A single tryptophan lies among the strands, loops and helical residues that form a binding site on a UbiC transcription regulator-associated domain-containing protein from Streptomyces. The binder is a nanobody, and each chain is numbered sequentially, with no antibody numbering scheme. All structures and binding outcomes here come from computation, not measurement.

Target sequence, possibly one domain of the protein: MPAPADIAARLGIAVEELCVRTVYEFLADGRPVQLSTSWEPYGLTAGTLVVLPEGGPHAGVGVVNRMATIGITVSHAVEQPEPRQATAEEASLLGIQKAALVTHIRRTYYSDQGQPVETADIVIPAALCEIVYEIPVGR

Starting nanobody: QLQLVESGGGLVQAGGSMRLSCAASGSSDTVASGWHRQAPGKQRELVAAIKDGRAYYDDSVKGRFTISRDNTKNTVYLQMNSLKVEDTAVYYCARLVERGVILENYWGQGTQVTVSS

Computed backbone of the complex, before any changes:
Amino acid sequence: MPAPADIAARLGIAVEELCVRTVYEFLADGRPVQLSTSWEPYGLTAGTLVVLPEGGPHAGVGVVNRMATIGITVSHAVEQPEPRQATAEEASLLGIQKAALVTHIRRTYYSDQGQPVETADIVIPAALCEIVYEIPVGR
Amino acid sequence: QLQLVESGGGLVQAGGSMRLSCAASGSSDTVASGWHRQAPGKQRELVAAIKDGRAYYDDSVKGRFTISRDNTKNTVYLQMNSLKVEDTAVYYCARLVERGVILENYWGQGTQVTVSS
Repeated sequence: MPAPADIAARLGIAVEELCVRTVYEFLADGRPVQLSTSWEPYGLTAGTLVVLPEGGPHAGVGVVNRMATIGITVSHAVEQPEPRQATAEEASLLGIQKAALVTHIRRTYYSDQGQPVETADIVIPAALCEIVYEIPVGR
Repeated sequence: QLQLVESGGGLVQAGGSMRLSCAASGSSDTVASGWHRQAPGKQRELVAAIKDGRAYYDDSVKGRFTISRDNTKNTVYLQMNSLKVEDTAVYYCARLVERGVILENYWGQGTQVTVSS
């Protein structure tokens, strides 16, 4: 099964290159509040301890730390939030009404060499969750 | 499709030993296997991995833990020796499975390891 063309484009790899896919479900008080699917090129980690991504609610932080252990500095992320209706599957997994509003965030982490190291699709129920960014202002 | 079942956890005194097992049901092309742990209030961390017959260990467990695989039983083991209170955590097995160009990351529900002083 090939990686989706969109995922390959986000990662800057050929469609036939191996990718690691990890699916996360995040809970608050036992209730699902976020679905995340993470993709990273297999070739970045294939000879290392970090070939198996961490699961759980801190997936984004886990990527940064994992890449650092093999000498890859993650310098920034790009997030593209897009409001849309939930798919039937997303609504079922999140326990929300059919076609309820979600925020779909496409996030890509980039190395200090400008290479994408991980891309994710993050789905958050709009009615249940507030998305907050703390943006450092440089010094 | 692929189901991972951990066993072997429990209570052990510091300095003791314990072996965790992770049996997989289903046929699959396994690329790598590993163990993660999550202590209370901490992030889940990779503890050990095995790929192509080569084992990798986090520095905190190197020399004390050994990962191994029995292909005839489709089972991955974690032998934990010289256990410390700091090793107390829920341990999750993980398996990276090739499905075309996609490598799927599966993991189990976890088994509790508690190390008492």

Each mutant is compared with the parent sequence, meaning the best design so far. The starting nanobody has no reliably predicted binding position.

What happens when N105D puts a negative charge in the nanobody's CDR3?

Result: The predicted effect is negative, and the substitution is dropped. Neither version is placed reliably on the target, so contacts cannot explain the difference.

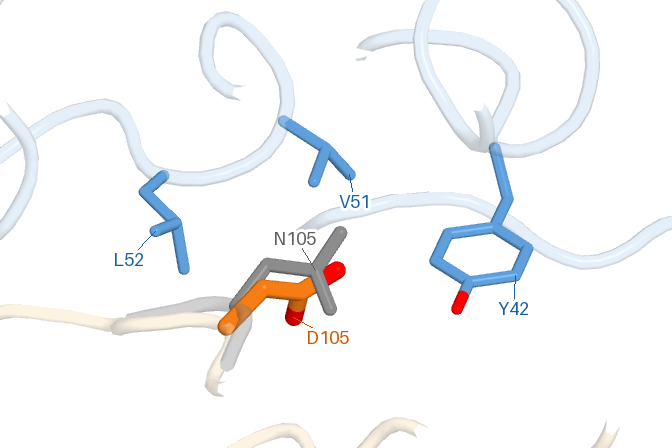
N105D near target Tyr42, Val51 and Leu52, with the old binder laid onto the new pose (old side chain gray, new orange, target residues blue). Throughout, dashed lines are the polar contacts of just the one model drawn; the discussion ignores those that don't recur across predictions.

How does A32V, which enlarges a nonpolar side chain in CDR1, fare?

Result: This mutant comes out far ahead in the prediction and becomes the parent sequence. The nanobody now takes a definite position, with its Val32 against target loop residues Val51 and Leu52. Valine's extra carbons probably reach a hydrophobic patch that alanine covers poorly.

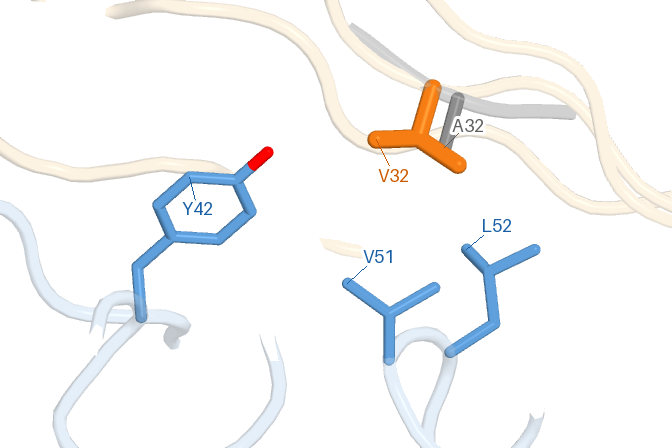
A32V with target Tyr42, Val51 and Leu52.

Does removing a hydroxyl group in CDR2, through Y56F, matter?

Result: The prediction is essentially unchanged, and the parent sequence stays. Binder Tyr56 rests on target Gly47 and Leu49, whereas phenylalanine keeps only Gly47. Elsewhere, binder Val101 gains target Glu17 and binder His36 loses target Glu54. The hydroxyl appears dispensable.

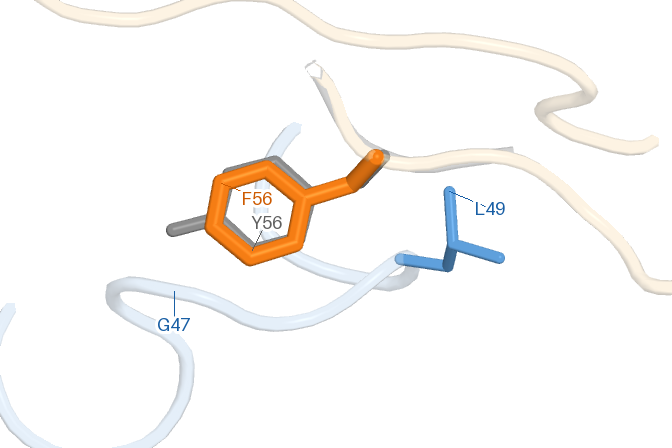
Y56F with target Gly47 and Leu49.

What follows when L103I moves a side-chain branch in CDR3?

Result: The predicted effect is strongly negative. Binder Leu103 forms backbone hydrogen bonds with target strand residues Cys19 and Arg21 while nestling against Val20 and Tyr42. The mutant has no dependable placement, perhaps because branching next to the backbone spoils this close fit.

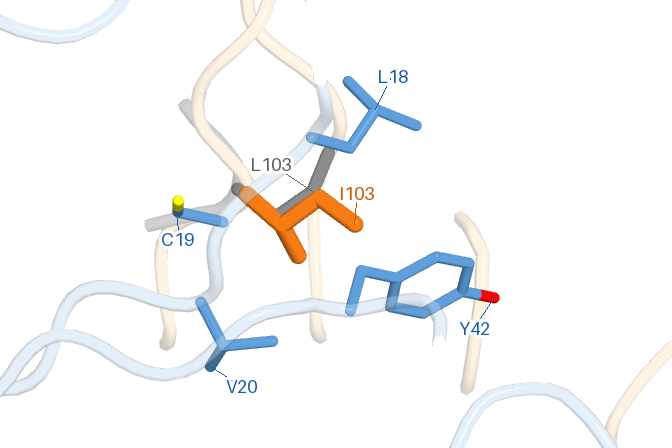
L103I with target Leu18, Cys19, Val20 and Tyr42.

How does the smaller side chain of L103V compare?

Result: It comes out far behind in the prediction. Leucine's hold on the target strand and Tyr42 gives way to an uncertain arrangement. Valine generally suits strands, so the likelier problem is its shape and reach.

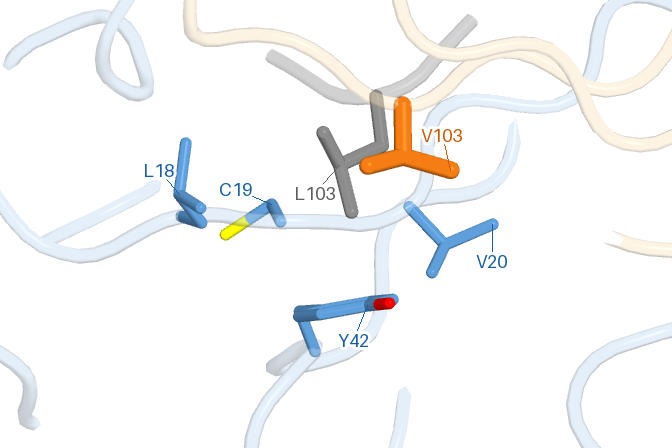
L103V with target Leu18, Cys19, Val20 and Tyr42.

What does I102M, with its longer, flexible side chain, do next door?

Result: The predicted effect is large and negative. Both residues lie against target Arg21 and the site's tryptophan, Trp39, but in the mutant, binder Val101 loses target Ala3, Glu16 and Leu18. The stiffer isoleucine may hold this stretch of CDR3 in place.

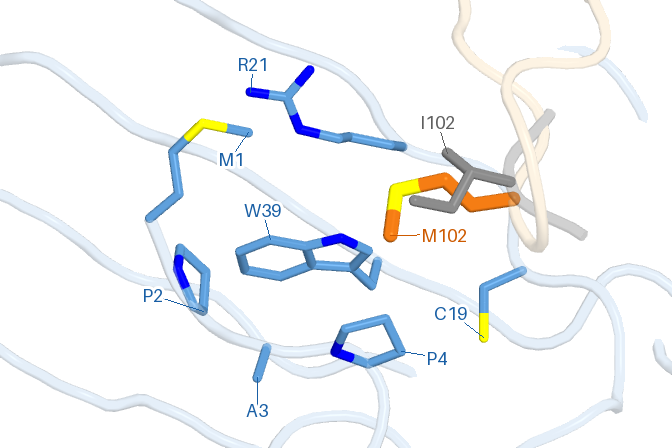
I102M with target Met1, Pro2, Ala3, Pro4, Cys19, Arg21 and Trp39.

What happens when L103W introduces a large aromatic group?

Result: The mutant falls far behind in the prediction. It no longer docks reliably, which suggests that the indole cannot fit beside target Val20 and Tyr42 while preserving leucine's backbone pairing.

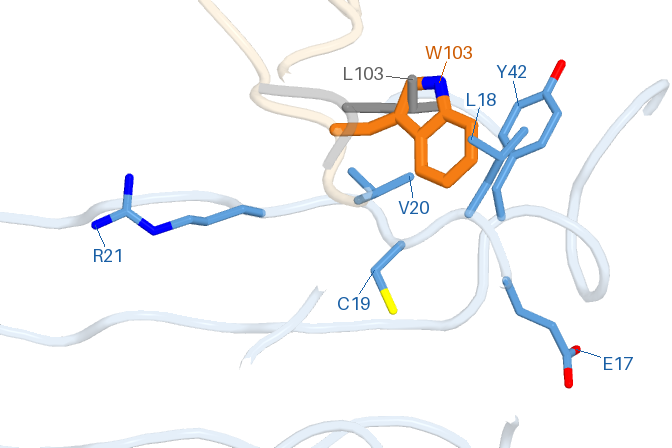
L103W laid onto the earlier design's pose, with target Glu17 through Arg21 and Tyr42.

How does G34I, which adds a hydrophobic side chain in CDR1, perform?

Result: Its predicted effect is strongly negative. Binder Gly34 only grazes target Leu52, and with isoleucine the complex becomes uncertain. The glycine may leave room that the target loop needs.

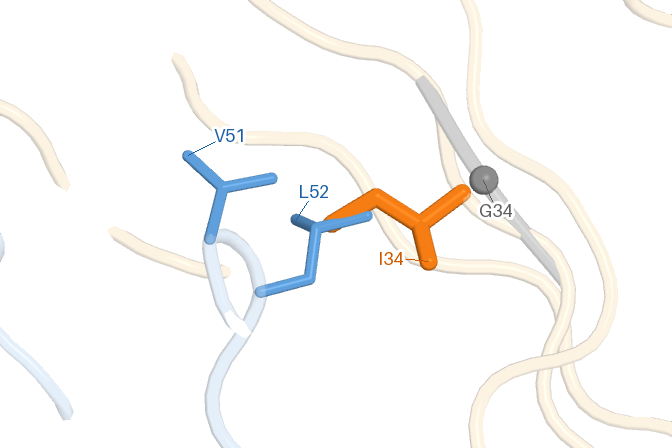
G34I laid onto the earlier design's pose, with target Val51 and Leu52.

What comes of reversing a CDR3 charge with R95D?

Result: The mutant is about level in the prediction and is not kept. Either residue merely brushes target Leu52, so charge here seems unimportant. Packing between binder Arg44 and target Glu54, and between binder Ala94 and target Leu52, is lost at no clear cost.

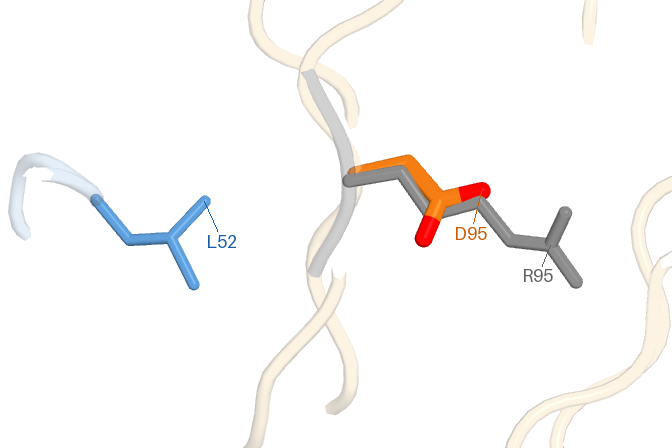
R95D with target Leu52.

What if K51W trades a CDR2 charge for an aromatic ring?

Result: This substitution comes out far behind in the prediction. Binder Lys51 has only marginal contact with target Tyr42, yet the mutant lacks a trustworthy placement. Crowding is possible, but the contacts do not establish a cause.

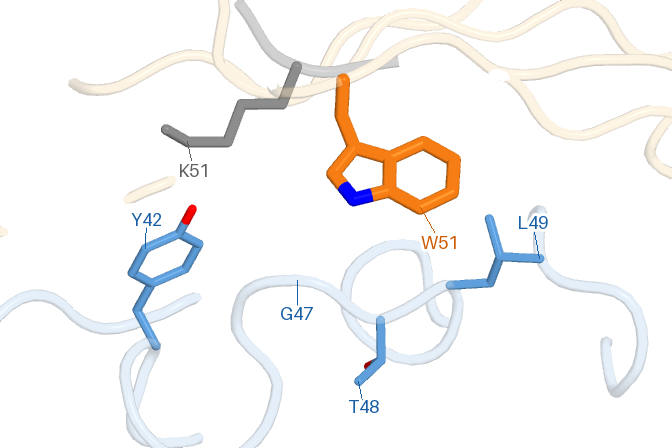
K51W with target Tyr42, Gly47, Thr48 and Leu49.

How does Y56L, which replaces a CDR2 ring with an aliphatic side chain, fare?

Result: The predicted effect is positive, and Y56L joins A32V in the parent sequence. Binder Leu56 keeps target Gly47 and meets Thr48 in place of Leu49. Binder Val32 also gains target Tyr42, and binder Trp107 gains target Gly56. The smaller side chain may let the nanobody settle closer than either aromatic residue does.

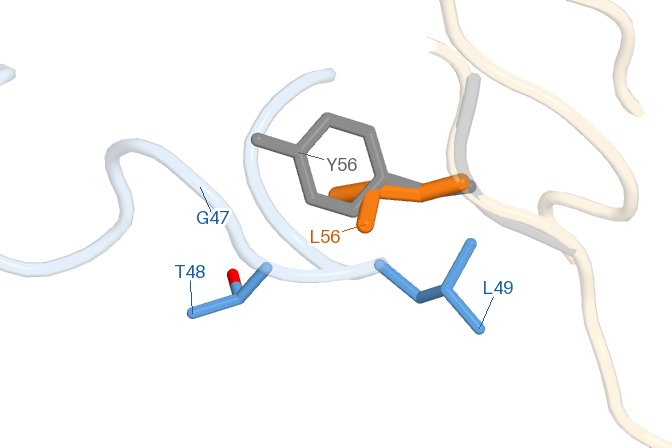
Y56L with target Gly47, Thr48 and Leu49.

What does a phenyl ring in CDR3, introduced by L103F, do?

Result: The mutant comes out behind in the prediction. Phenylalanine retains the backbone hydrogen bonds and the packing against target Leu18, Val20 and Tyr42, but loses that against Cys19. A flat ring apparently matches this surface less well than leucine.

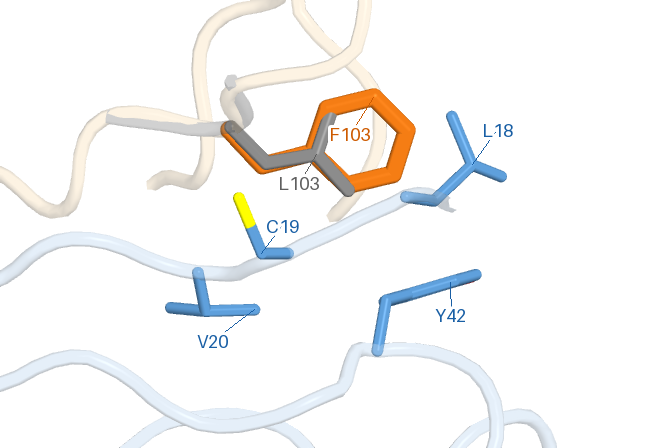
L103F with target Leu18, Cys19, Val20 and Tyr42.

Does it matter if S33G removes a small CDR1 side chain?

Result: The predicted effect is neutral, so serine stays. Both residues make only glancing contact with target Leu52, suggesting that this side chain contributes little.

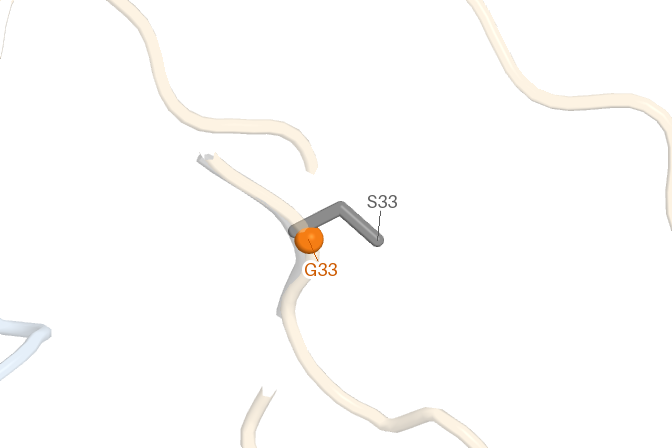
S33G, with no target residue close enough to be drawn.

What happens when R95M places an uncharged side chain in CDR3?

Result: The prediction hardly moves, and arginine is retained. Methionine skims target Leu52 just as arginine does. Positive, negative and nonpolar residues all seem acceptable here.

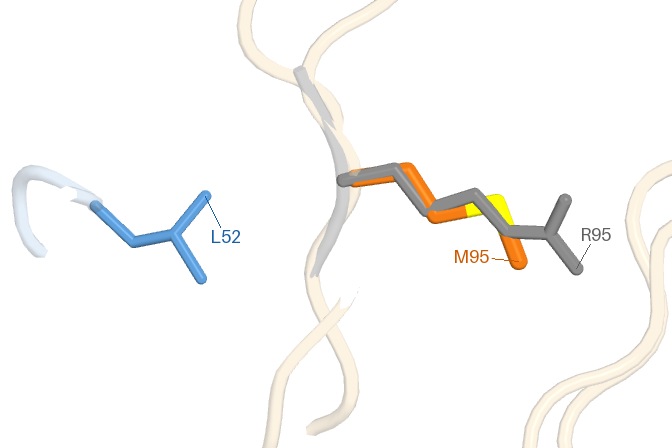
R95M with target Leu52.

How does G34A, adding just a methyl group in CDR1, compare?

Result: It lands far behind in the prediction. Binder Ala34 presses on target Leu52 more than glycine does, and binder Trp107 gains a hydrogen bond to the target Pro53 backbone and contact with Glu54. However, target Leu52 loses its backbone hydrogen bond with binder His36 and its contact with binder Leu46, while binder Val32 loses target Tyr42. Even a methyl group seems to displace the target loop.

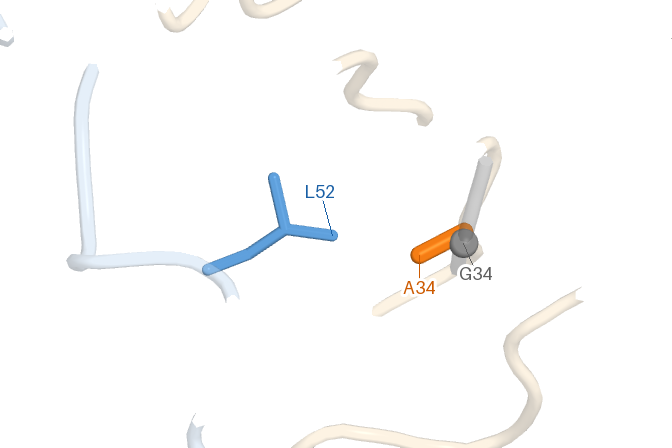
G34A with target Leu52.

What does the broad ring system of G34W do at that position?

Result: The predicted effect is strongly negative. Glycine's light touch on target Leu52 is replaced by an unresolved binding position, consistent with there being too little space for a side chain.

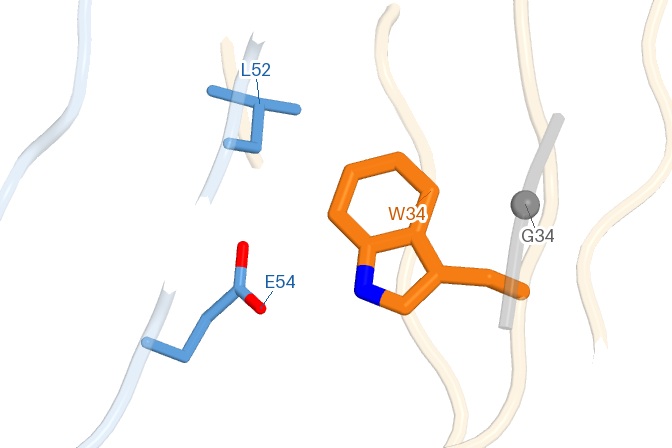
G34W with target Leu52 and Glu54.

What follows when D58Y swaps a CDR2 acid for an aromatic residue?

Result: The mutant roughly ties with the parent sequence in the prediction and is not adopted. Both residues scarcely reach target Leu49, so the ring appears to add little.

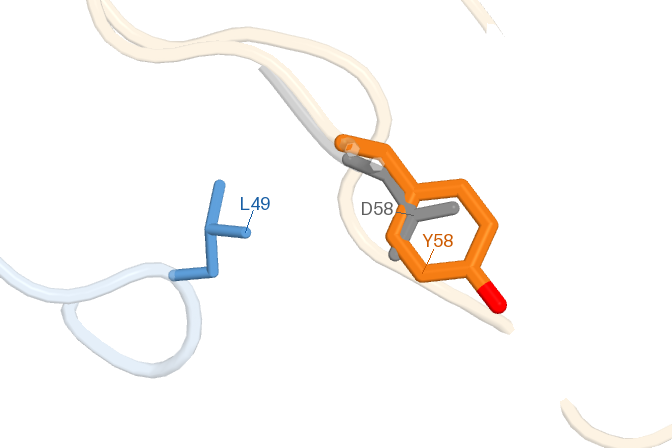
D58Y with target Leu49.

The best design overall carries A32V and Y56L. It comes out far ahead of the start in the prediction, with a confidently modelled interface.

Final nanobody: QLQLVESGGGLVQAGGSMRLSCAASGSSDTVVSGWHRQAPGKQRELVAAIKDGRALYDDSVKGRFTISRDNTKNTVYLQMNSLKVEDTAVYYCARLVERGVILENYWGQGTQVTVSS

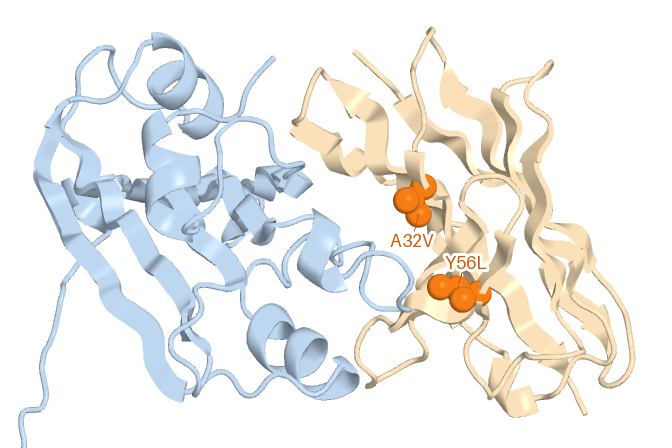
The final complex, with the target pale blue, the binder pale orange and side chains that differ from the start as orange spheres.

The predictions favor a binder whose CDR3 pairs with the target strand, using the backbone of Val101, Leu103 and Asn105 to hydrogen-bond with target Cys19 and Arg21. Leucine is preferred at 103, against target Val20 and Tyr42, and isoleucine at 102, against target Arg21 and Trp39. Binder Glu104 adds a salt bridge to target Arg21, although no mutant tests its value.

They also favor a hydrophobic cradle for target Leu52, formed by binder Val32, Leu46, Ala94 and Leu96, with His36 bonding to the target backbone and Gly34 apparently leaving space. At binder position 56, leucine suits the loop at target Gly47 and Thr48 better than an aromatic ring. Binder positions 33, 58 and 95 tolerate the substitutions tried. The changes to avoid in the binder are an added side chain at 34, beta-branched or aromatic residues at 103, methionine at 102, tryptophan at 51 and, on evidence from the starting nanobody alone, aspartate at 105.